# Fitting an antibody to the strands and loops of ribosomal protein uL14

On one face of uL14, a large ribosomal subunit protein from *Geobacillus kaustophilus*, beta strands display a patch of leucine, isoleucine and valine among charged side chains, with a lysine-bearing loop alongside. This is the surface our antibody Fv covers.

The target sequence: MIQQESRLKVADNSGAREVLVIKVLGGSGRRYANIGDVVVATVKDATPGGVVKKGQVVKAVVVRTKRGVRRPDGSYIRFDENACVIIRDDKSPRGTRIFGPVARELRDKDFMKIISLAPEVI

The starting Fv: VH: QVQLVQSGAEVKKPGASVKVSCKASGYTSTNELMHWVRQAPGQGLEWMGYILPSLNHTKYNEKFKGKATMTSDTSASTAYMELSSLRSDDTAVYYCARPMHDDGEYRFYWGQGTTVTVSS VL: DIVMTQSPSTLSASVGDRVTITCKASQSISDDLAWYQQKPGKAPKLLISDADNLISGVPSRFSGSGSGTEFTLTISSLQPDDFATYFCQQDYSFPLTFGQGTKLEIK

Predicted starting complex, target first:
């Protein structure tokens, strides 16, 4: 489960590679994040020269989780990692490319730019 | 260029409280962590916690929960740390410190330190 | 909590010597280790980030190496200005933790 101090891989080309969650957004007392939830995190690993730098505080949306989601037809989708995409306040990605699959539940949460840039939506 | 200027030295009696300030000057952002670190006389450095001013979000080292309270005033570009129920072993230099990117390089800027002395 | 253990606690050396200070982490911290220099009455000064990244303006005689649990700071030719105390610090996870320090004394 993703919570404060969880580590997330970054699935975009923003320059960030890994972040550490410092707060789960979505209301007072919220503890856990899943696919489509937004977190505030600090960048723990970054590519030199990228848009996003180590030590920066960023917003990110969760795009893959190991815990996964259950769908209305009873099927269940899970990933082998916990991953996020760095976003601006308007929900758009800060990078220009998304790496790997994203869950289609992001469409319901109005992350349409991320959906359109992802190589695979499952 | 960011500079962190802390309030002056304090001498307190046991049981009192003290509030140390740390003012950032130059270009600053409320969306960056401000850390507090203490150094007791002749001792190493201990991380006390951080505040993220933009969200008024804090994280404390368990050792200092109940002892330290971190706040900020974003309009004054100032962070505060209050120590309550002072004891002689709270005597230390207290630093504020802040990560920054400067010319594309990760740096960690430190205030000059505030000496707090607790004696009867 | 990640415990950072430095050795030696005190190191005496002469100008021109090569000195090495080590820092061990109680668990893997990847390369998330910083080295600081501190002179009496002054705040710590960052020398090296990410185990081996020399900060701009720091003399090239300083270098760092290591990853995982074991890290070293090396001064290739000791200068009088290098007389200080040195600390390692991990920023892998909270709480952030420091080594206990190494005092470098010049003979």
């Amino acid at each position: 489960m993703i919570q404060q101090e969880s580590r997330l891989k970054v699935a975009d080309n923003s320059g960030a590679r890994e972040v550490l969650v410092i707060k789960v957004l979505g209301g007072s007392g919220r503890r856990y994040a899943n696919i489509g939830d937004v977190v505030v995190a600090t960048v723990k690993d970054a590519t030199p020269g990228g848009v996003v730098k180590k030590g920066q505080v960023v917003k990110a949306v969760v795009v893959r989780t190991k815990r996964g989601v259950r769908r209305p037809d009873g099927s269940y989708i899970r990933f082998d990692e916990n991953a996020c995409v760095i976003i601006r306040d308007d929900k758009s990605p800060r990078g220009t490319r998304i790496f790997g699959p994203v869950a289609r539940e992001l469409r319901d949460k109005d992350f349409m730019k991320i959906i359109s840039l992802a190589p695979e939506v499952i | 260029q960011v500079q962190l200027v802390q309030s002056g030295a304090e001498v307190k009696k046991p049981g009192a409280s003290v509030k140390v300030s740390c003012k950032a000057s130059g270009y600053t952002s409320t969306n960056e962590l401000m850390h507090w670190v203490r150094q007791a006389p002749g001792q190493g450095l201990e991380w006390m916690g951080y505040i993220l001013p933009s969200l008024n979000h804090t994280k404390y080292n368990e050792k200092f929960k109940g002892k330290a309270t971190m706040t900020s005033d974003t309009s004054a570009s100032t962070a505060y740390m209050e120590l309550s129920s002072l004891r002689s072993d709270d005597t230390a230099v207290y630093y504020c410190a802040r990560p920054m990117h400067d010319d594309g390089e990760y740096r960690f800027y430190w205030g000059q330190g505030t000496t707090v002395t607790v004696s009867s | 909590d990640i415990v950072m253990t430095q050795s030696p606690s005190t190191l005496s050396a002469s100008v021109g010597d090569r000195v090495t200070i080590t820092c061990k982490a109680s668990q893997s911290i990847s390369d998330d280790l910083a080295w600081y220099q501190q002179k009496p009455g002054k705040a710590p000064k960052l020398l090296i980030s990410d185990a081996d990244n020399l900060i701009s303006g720091v003399p090239s005689r300083f270098s760092g190496s290591g990853s995982g649990t074991e890290f070293t700071l090396t001064i290739s030719s000791l200068q009088p200005d290098d007389f200080a105390t040195y600390f390692c610090q991990q920023d892998y996870s909270f709480p952030l933790t420091f080594g206990q320090g190494t005092k470098l004394e010049i003979k």

Every structure and outcome here is computed, so a change in binding is a prediction rather than a measurement. Each step edits the running best and is compared with it. Antibody residues are marked VH or VL and numbered sequentially along each chain; unmarked residues belong to the target.

## The hydrophobic patch

What does VH L55F do, enlarging a CDR-H2 leucine that rests on the target's Val40? It is predicted to be harmful. The phenylalanine keeps Val40 and reaches the target's Leu25 and Lys59, but VH Asn31 loses its hold on Val57. The ring may make room for itself at the expense of contacts elsewhere.

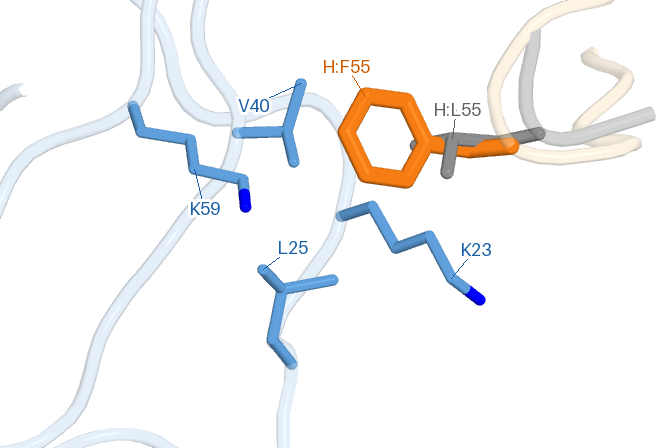
VH L55F near Lys23, Leu25, Val40 and Lys59, with the old side chain gray, the new one orange and target residues blue. Dashes in these pictures mark polar contacts in a single prediction; the discussion ignores those that don't recur across predictions.

How does VL F94M fare, replacing a CDR-L3 ring that lies against Leu20? This edit is also predicted to be harmful. Methionine only grazes Glu5 and Leu20, which suggests that it gives up the ring's packing without supplying a firm contact of its own.

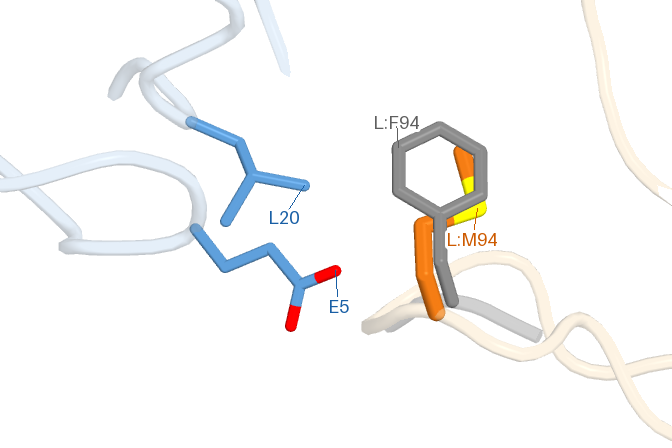
VL F94M beside the target's Glu5 and Leu20.

## The lysines and the charged rim

VH Glu32 brushes Val57, VH His101 lies against Lys53 and Lys54 and hydrogen-bonds to the latter's backbone, and VL Asp32 forms a salt bridge with Lys54. What happens with VH E32Q, VH H101Y and VL D32H together? The trio is predicted to be helpful and becomes the running best. VH Gln32 still brushes Val57, VH Tyr101 rests on Lys53, and VL His32 meets Lys44. Tyrosine may suit the hydrocarbon stem of a lysine, but no single edit can take the credit.

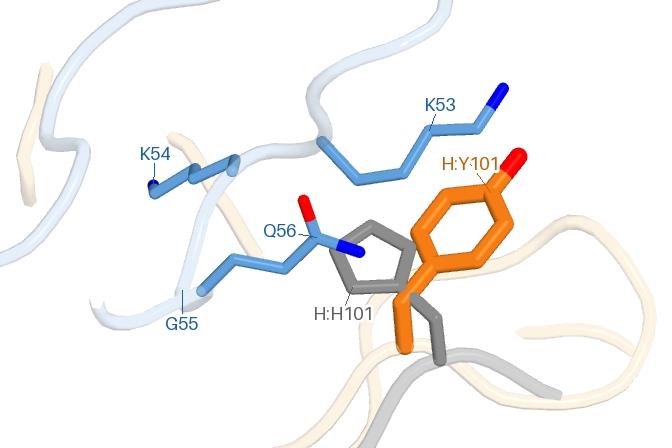
VH H101Y with the target's Lys53, Lys54, Gly55 and Gln56.

What about VH Q32L, VH K59Q and VL D50Y, which alter the light touch on Val57 and the salt bridges to Glu5 and Lys54, respectively? The combination is predicted to be very harmful. VH Leu32 finds no lasting contact, VH Gln59 hydrogen-bonds to Gln4 and Glu5, and VL Tyr50 lies against Lys54. Removing two charge pairs is a plausible cause, although VL Asp31 picks up a bridge to Lys54 and packing is also lost elsewhere.

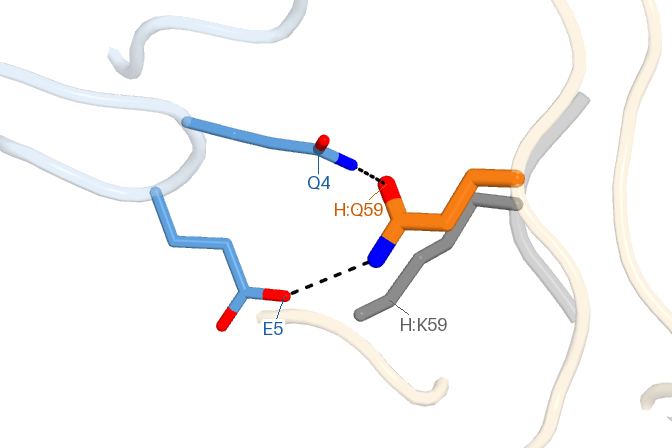
VH K59Q beside the target's Gln4 and Glu5.

Does it matter if VL H32D returns the histidine on Lys44 to aspartate? The edit is predicted to be slightly helpful and is carried forward. VL Asp32 pairs with Lys54 again, and VL Asp91 gains a salt bridge to Lys44. Negative charge probably offers a small advantage near these lysines.

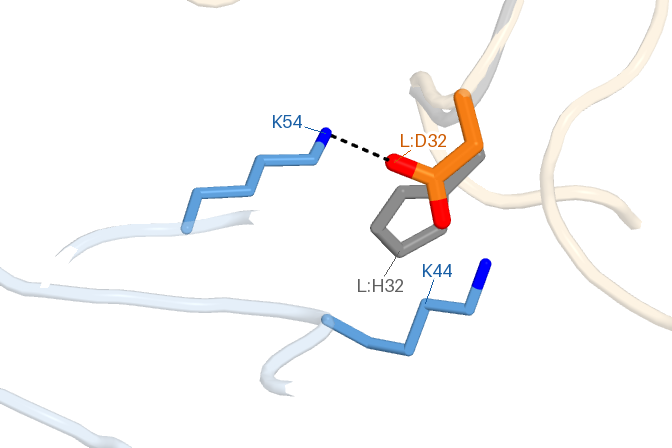
VL H32D with the target's Lys44 and Lys54.

## CDR-H1 and CDR-L3 along the strands

VH Asn31 and VL Tyr92 pack against Val57 and Arg7, respectively, each adding a hydrogen bond involving backbone, while VL Phe94 covers Glu5 and Leu20. What follows from VH N31G, VL Y92E and VL F94R? Together they are predicted to be very harmful. The Fv has no reliable modelled placement, so new contacts cannot be read. Losing three packing side chains at once may leave too little to position it.

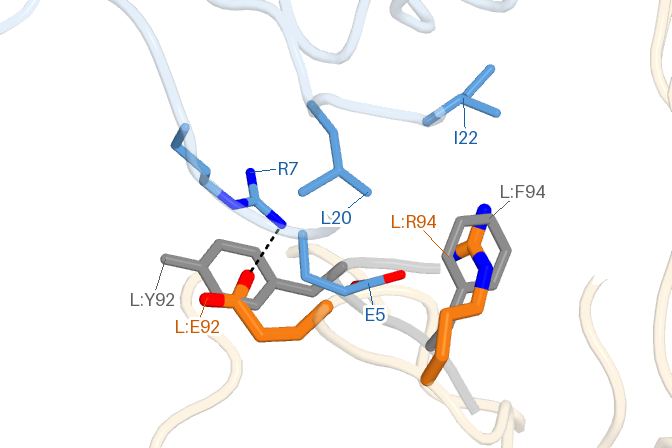
VL F94R and VL Y92E with the target's Glu5, Arg7, Leu20 and Ile22.

What does VH L33N do at a leucine that only skims Ile22 and Val57? Even alone, it is predicted to be very harmful, and the Fv's position again becomes uncertain. The leucine's faint contacts do not explain so large an effect. It may support the shape of the binding loops in a way that polar asparagine cannot.

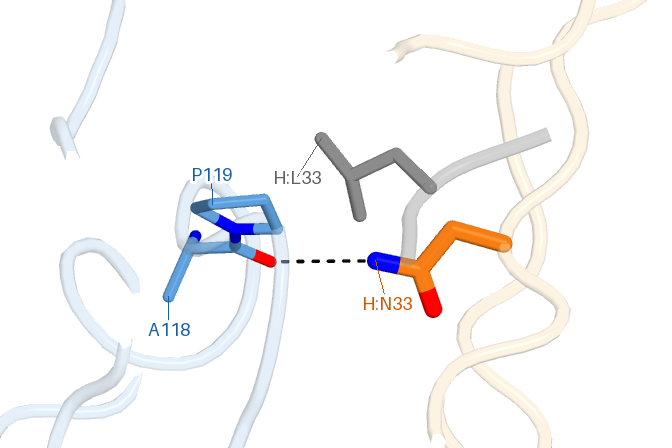
VH L33N, with the old binder laid onto the new pose and the target's Ala118 and Pro119 drawn.

VL Asp91 holds Lys44 through a salt bridge and a backbone hydrogen bond. How does VL D91E, one carbon longer, compare? It is predicted to be harmful. The hydrogen bond survives but the bridge goes, and VL Asp32 switches from Lys54 to Arg7. Since the charge is unchanged, the longer side chain probably fits this corner less well.

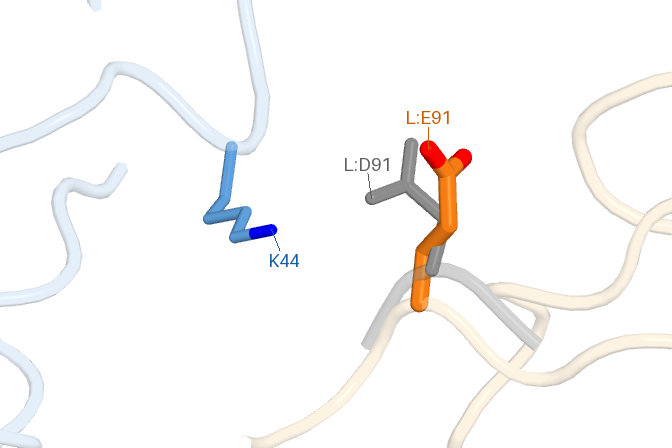
VL D91E beside the target's Lys44.

What if VL F94K puts a positive charge where the ring covers Glu5 and Leu20? The swap is predicted to be harmful. The lysine packs against Glu5 and makes a backbone hydrogen bond to it, but leaves Leu20. Meanwhile VH Lys59 loses its bridge to Glu5, and VH Tyr50 and VH His57 lose contacts with Ile22. A second lysine here may unsettle the neighboring VH contacts.

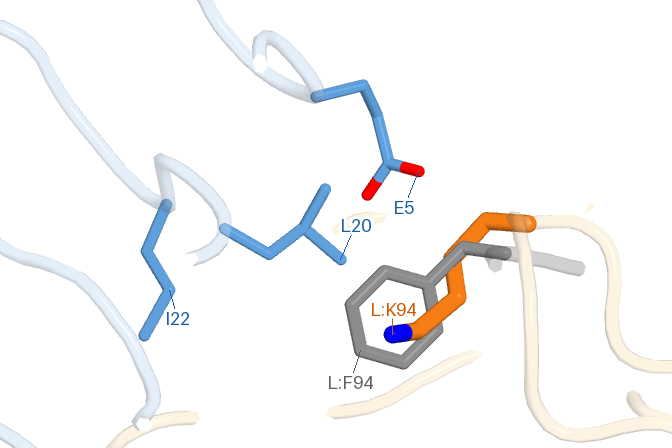
VL F94K with the target's Glu5, Leu20 and Ile22.

## The CDR-H2 side

How does VH L55I fare, reshaping the leucine on Val40 without changing its size? It is predicted to be helpful and joins the running best. Isoleucine touches both Lys23 and Val40, while VH His57 gains packing on Ile22 and VH Lys59 on Glu5. Branching close to the backbone seems to fit this spot better than either leucine's shape or phenylalanine's bulk.

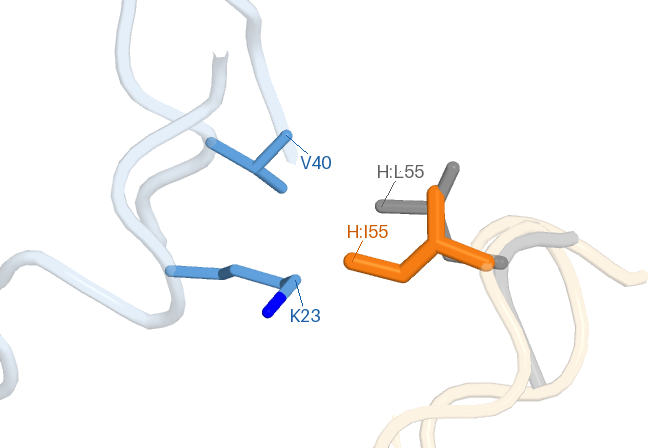
VH L55I with the target's Lys23 and Val40.

VH Lys59 now lies along Glu5 as well as pairing with its charge. What does VH K59N change? The shorter, neutral residue is predicted to be harmful. It keeps only a hydrogen bond to Glu5. As with the earlier glutamine, an amide appears to be an incomplete substitute for lysine's reach and charge.

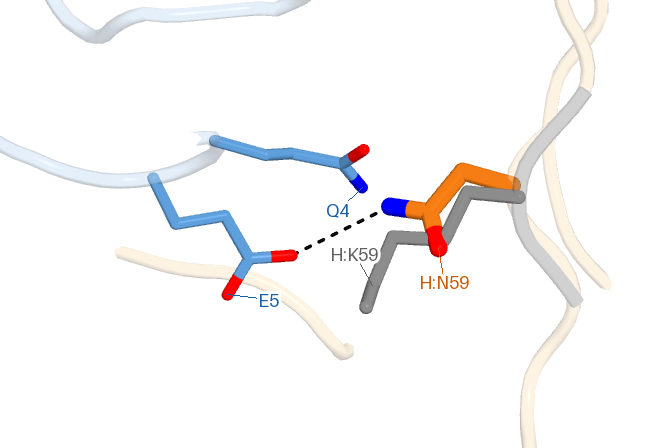
VH K59N beside the target's Gln4 and Glu5.

## Polar contacts around the patch

What does VL D32H do on its own, removing an aspartate paired with Lys54? It is predicted to be harmless but brings no gain, so the aspartate stays. Histidine settles against Lys44, and VL Asp91 loses its bridge there. Given the slight benefit of the reverse edit earlier, any preference for aspartate looks weak and dependent on context.

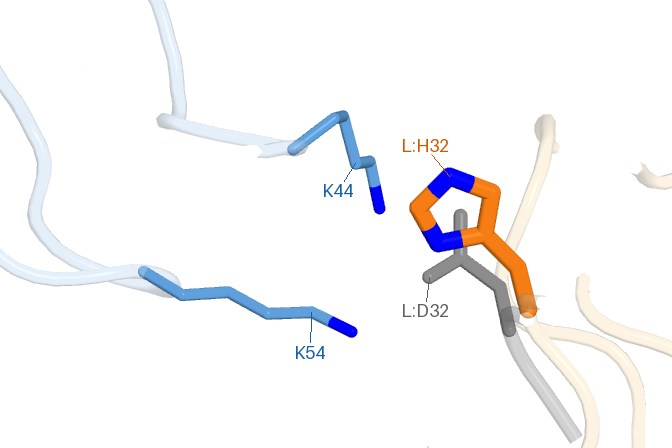
VL D32H with the target's Lys44 and Lys54.

And VL F94N, which trades the ring on Glu5 and Leu20 for a small amide? Predicted binding is about unchanged, making the edit harmless, and the running best keeps phenylalanine. Asparagine packs against Glu5 and hydrogen-bonds to it, while VH His57 gains a bond to Gln4. These polar contacts may offset the loss of Leu20 packing and of the bridge from VH Lys59.

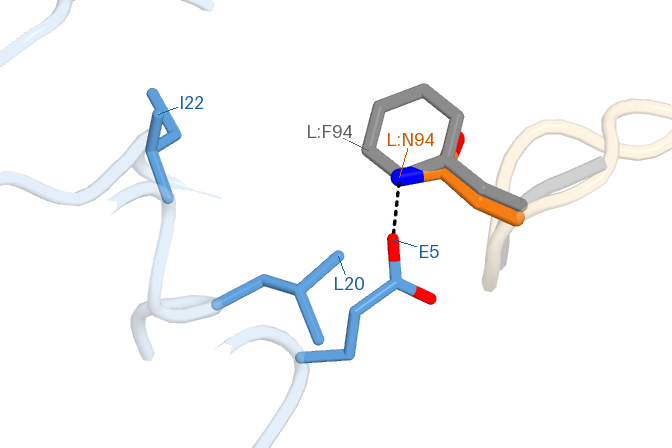
VL F94N with the target's Glu5, Leu20 and Ile22.

In the running best, VH Gln32 hydrogen-bonds to the backbone of Gly55, VH Ile55 touches Lys23 and Val40, and VL Asp32 pairs with Lys54. What comes of VH Q32N, VH I55L and VL D32N? The set is predicted to be harmless, with no real change, and is not kept. VH Asn32 preserves the Gly55 bond, VH Leu55 touches only Val40, and VL Asn32 hydrogen-bonds to Lys54. New contacts elsewhere with Val57 and Arg7 may balance the return to leucine.

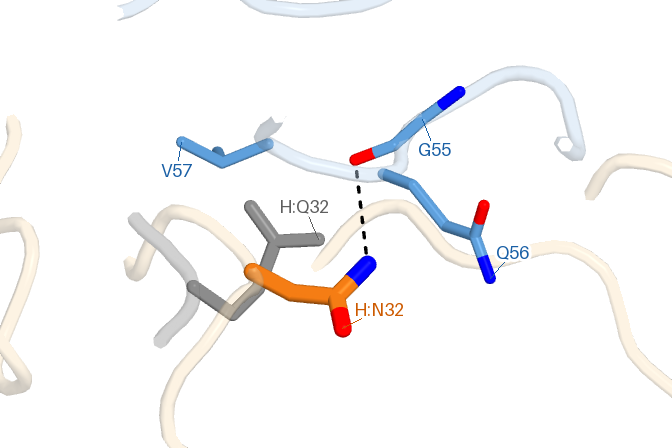
VH Q32N beside the target's Gly55, Gln56 and Val57.

What about VH Q32S, VH L33M and VL D91Y, which replace the residues bonded to Gly55, resting on Ile22 and paired with Lys44? This set is predicted to be very harmful, leaving no trustworthy arrangement of the complex. Earlier single edits suggest that VH Leu33 and VL Asp91 are both sensitive, but the blame cannot be divided here.

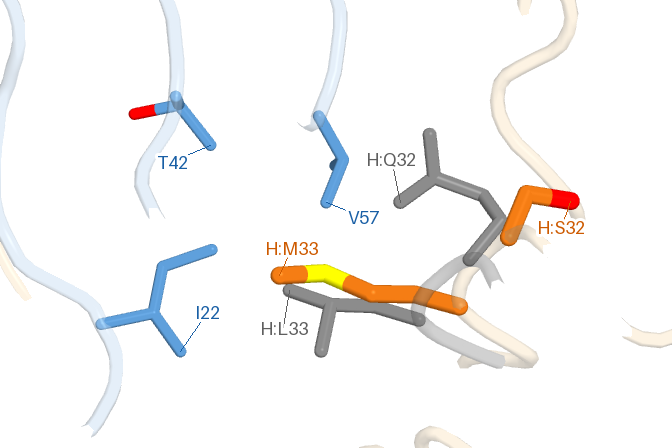
VH L33M and VH Q32S, with the old binder laid onto the new pose, near the target's Ile22, Thr42 and Val57.

## CDR-L3 and CDR-H3

How does VL F94V compare with the ring spanning Glu5 and Leu20? Valine is predicted to be slightly harmful. It keeps Glu5 but not Leu20. A likely reading is that it offers neither phenylalanine's reach nor asparagine's compensating hydrogen bond.

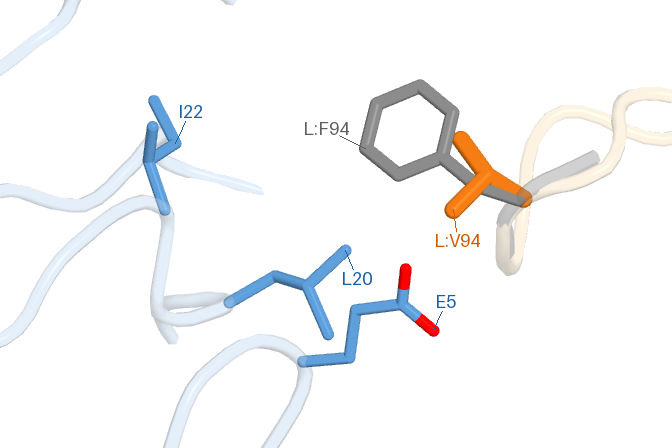
VL F94V with the target's Glu5, Leu20 and Ile22.

VH Asn31 holds Val57, VH Tyr101 lies on Lys53, and VH Tyr106 covers Lys54 and Gly55. What do VH N31L, VH Y101Q and VH Y106W do together? They are predicted to be very harmful, and the Fv sits differently on the target. VH Leu31 has no stable partner, VH Gln101 grazes Phe99, and VH Trp106 lands on Thr47 and Pro48. The original three probably help, as a group, to align the Fv on the lysine loop and the adjoining strand.

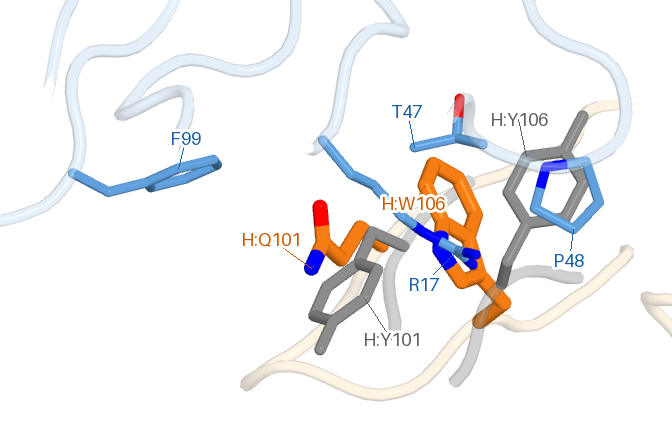
VH Y106W and VH Y101Q, with the old binder laid onto the new pose, near the target's Arg17, Thr47, Pro48 and Phe99.

What happens with VH N56S, VH M100G and VH F108W, at three positions that make no lasting contact with the target? The group is predicted to be slightly helpful and is carried forward. The new residues make no steady contact either. Elsewhere, VL Asp50 gains packing on Lys54 and VL Asp91 loses its bridge to Lys44. These contacts do not clearly explain the gain, which may come from loop shape.

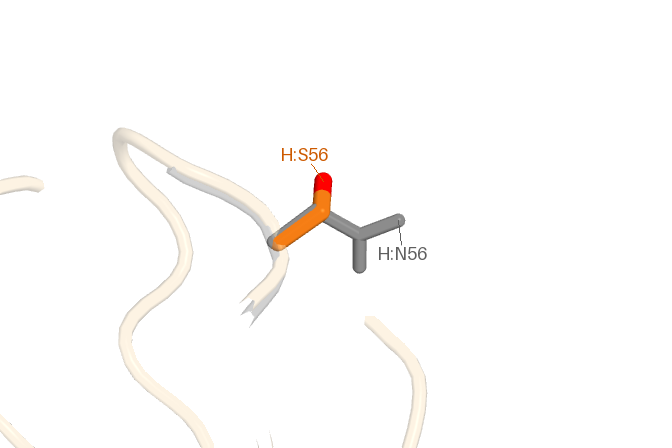
VH N56S, with no target residue close enough to draw.

## The whole interface

The best design overall: VH: QVQLVQSGAEVKKPGASVKVSCKASGYTSTNQLMHWVRQAPGQGLEWMGYILPSISHTKYNEKFKGKATMTSDTSASTAYMELSSLRSDDTAVYYCARPGYDDGEYRWYWGQGTTVTVSS VL: DIVMTQSPSTLSASVGDRVTITCKASQSISDDLAWYQQKPGKAPKLLISDADNLISGVPSRFSGSGSGTEFTLTISSLQPDDFATYFCQQDYSFPLTFGQGTKLEIK

It differs from the start by VH E32Q, L55I, N56S, M100G, H101Y and F108W, while VL ends as it began. Its predicted binding is far better than the start's, and its interface is modelled with confidence.

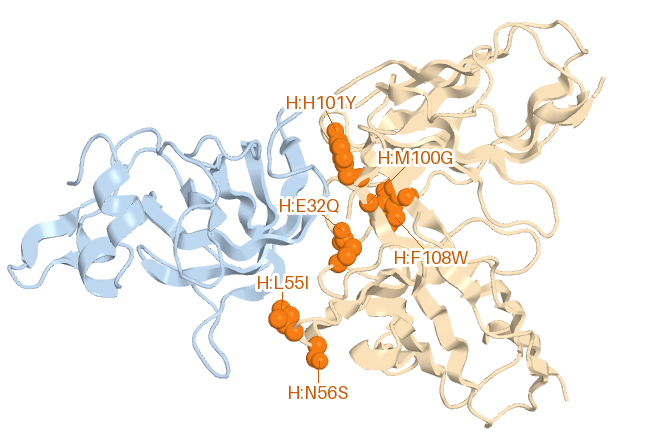
The final complex, with the target pale blue, the binder pale orange and side chains that differ from the start as orange spheres.

## What this surface wants

On the hydrophobic strands, the predictions favor shape over bulk. Isoleucine does best at VH 55, against Lys23 and Val40, while VH Tyr50, VH Leu52 and VH His57 cover Ile22 and Val57. Leucine is favored at VH 33 despite its sparse contacts. From Lys53 to Val57, the best design uses tyrosines at VH 101 and 106 for packing and amides at VH 31 and 32 to bond with the target's backbone, though these positions were only edited in groups.

Around the rim, the predictions favor lysine at VH 59 opposite Glu5 and the shorter acid, aspartate, at VL 91 beside Lys44. VL Asp50 on Lys54 and VL Tyr92 on Arg7 also look worth keeping, on the evidence of grouped edits. VL 32 is more forgiving, and VL 94 accepts either phenylalanine's packing or asparagine's hydrogen bond.

The predictions argue against phenylalanine at VH 55, asparagine at VH 33 or 59, glutamate at VL 91, and methionine, lysine or, more mildly, valine at VL 94. They also counsel against replacing VH Asn31 and the interface's aromatic rings together, which in both combinations costs the Fv its modelled position on the target.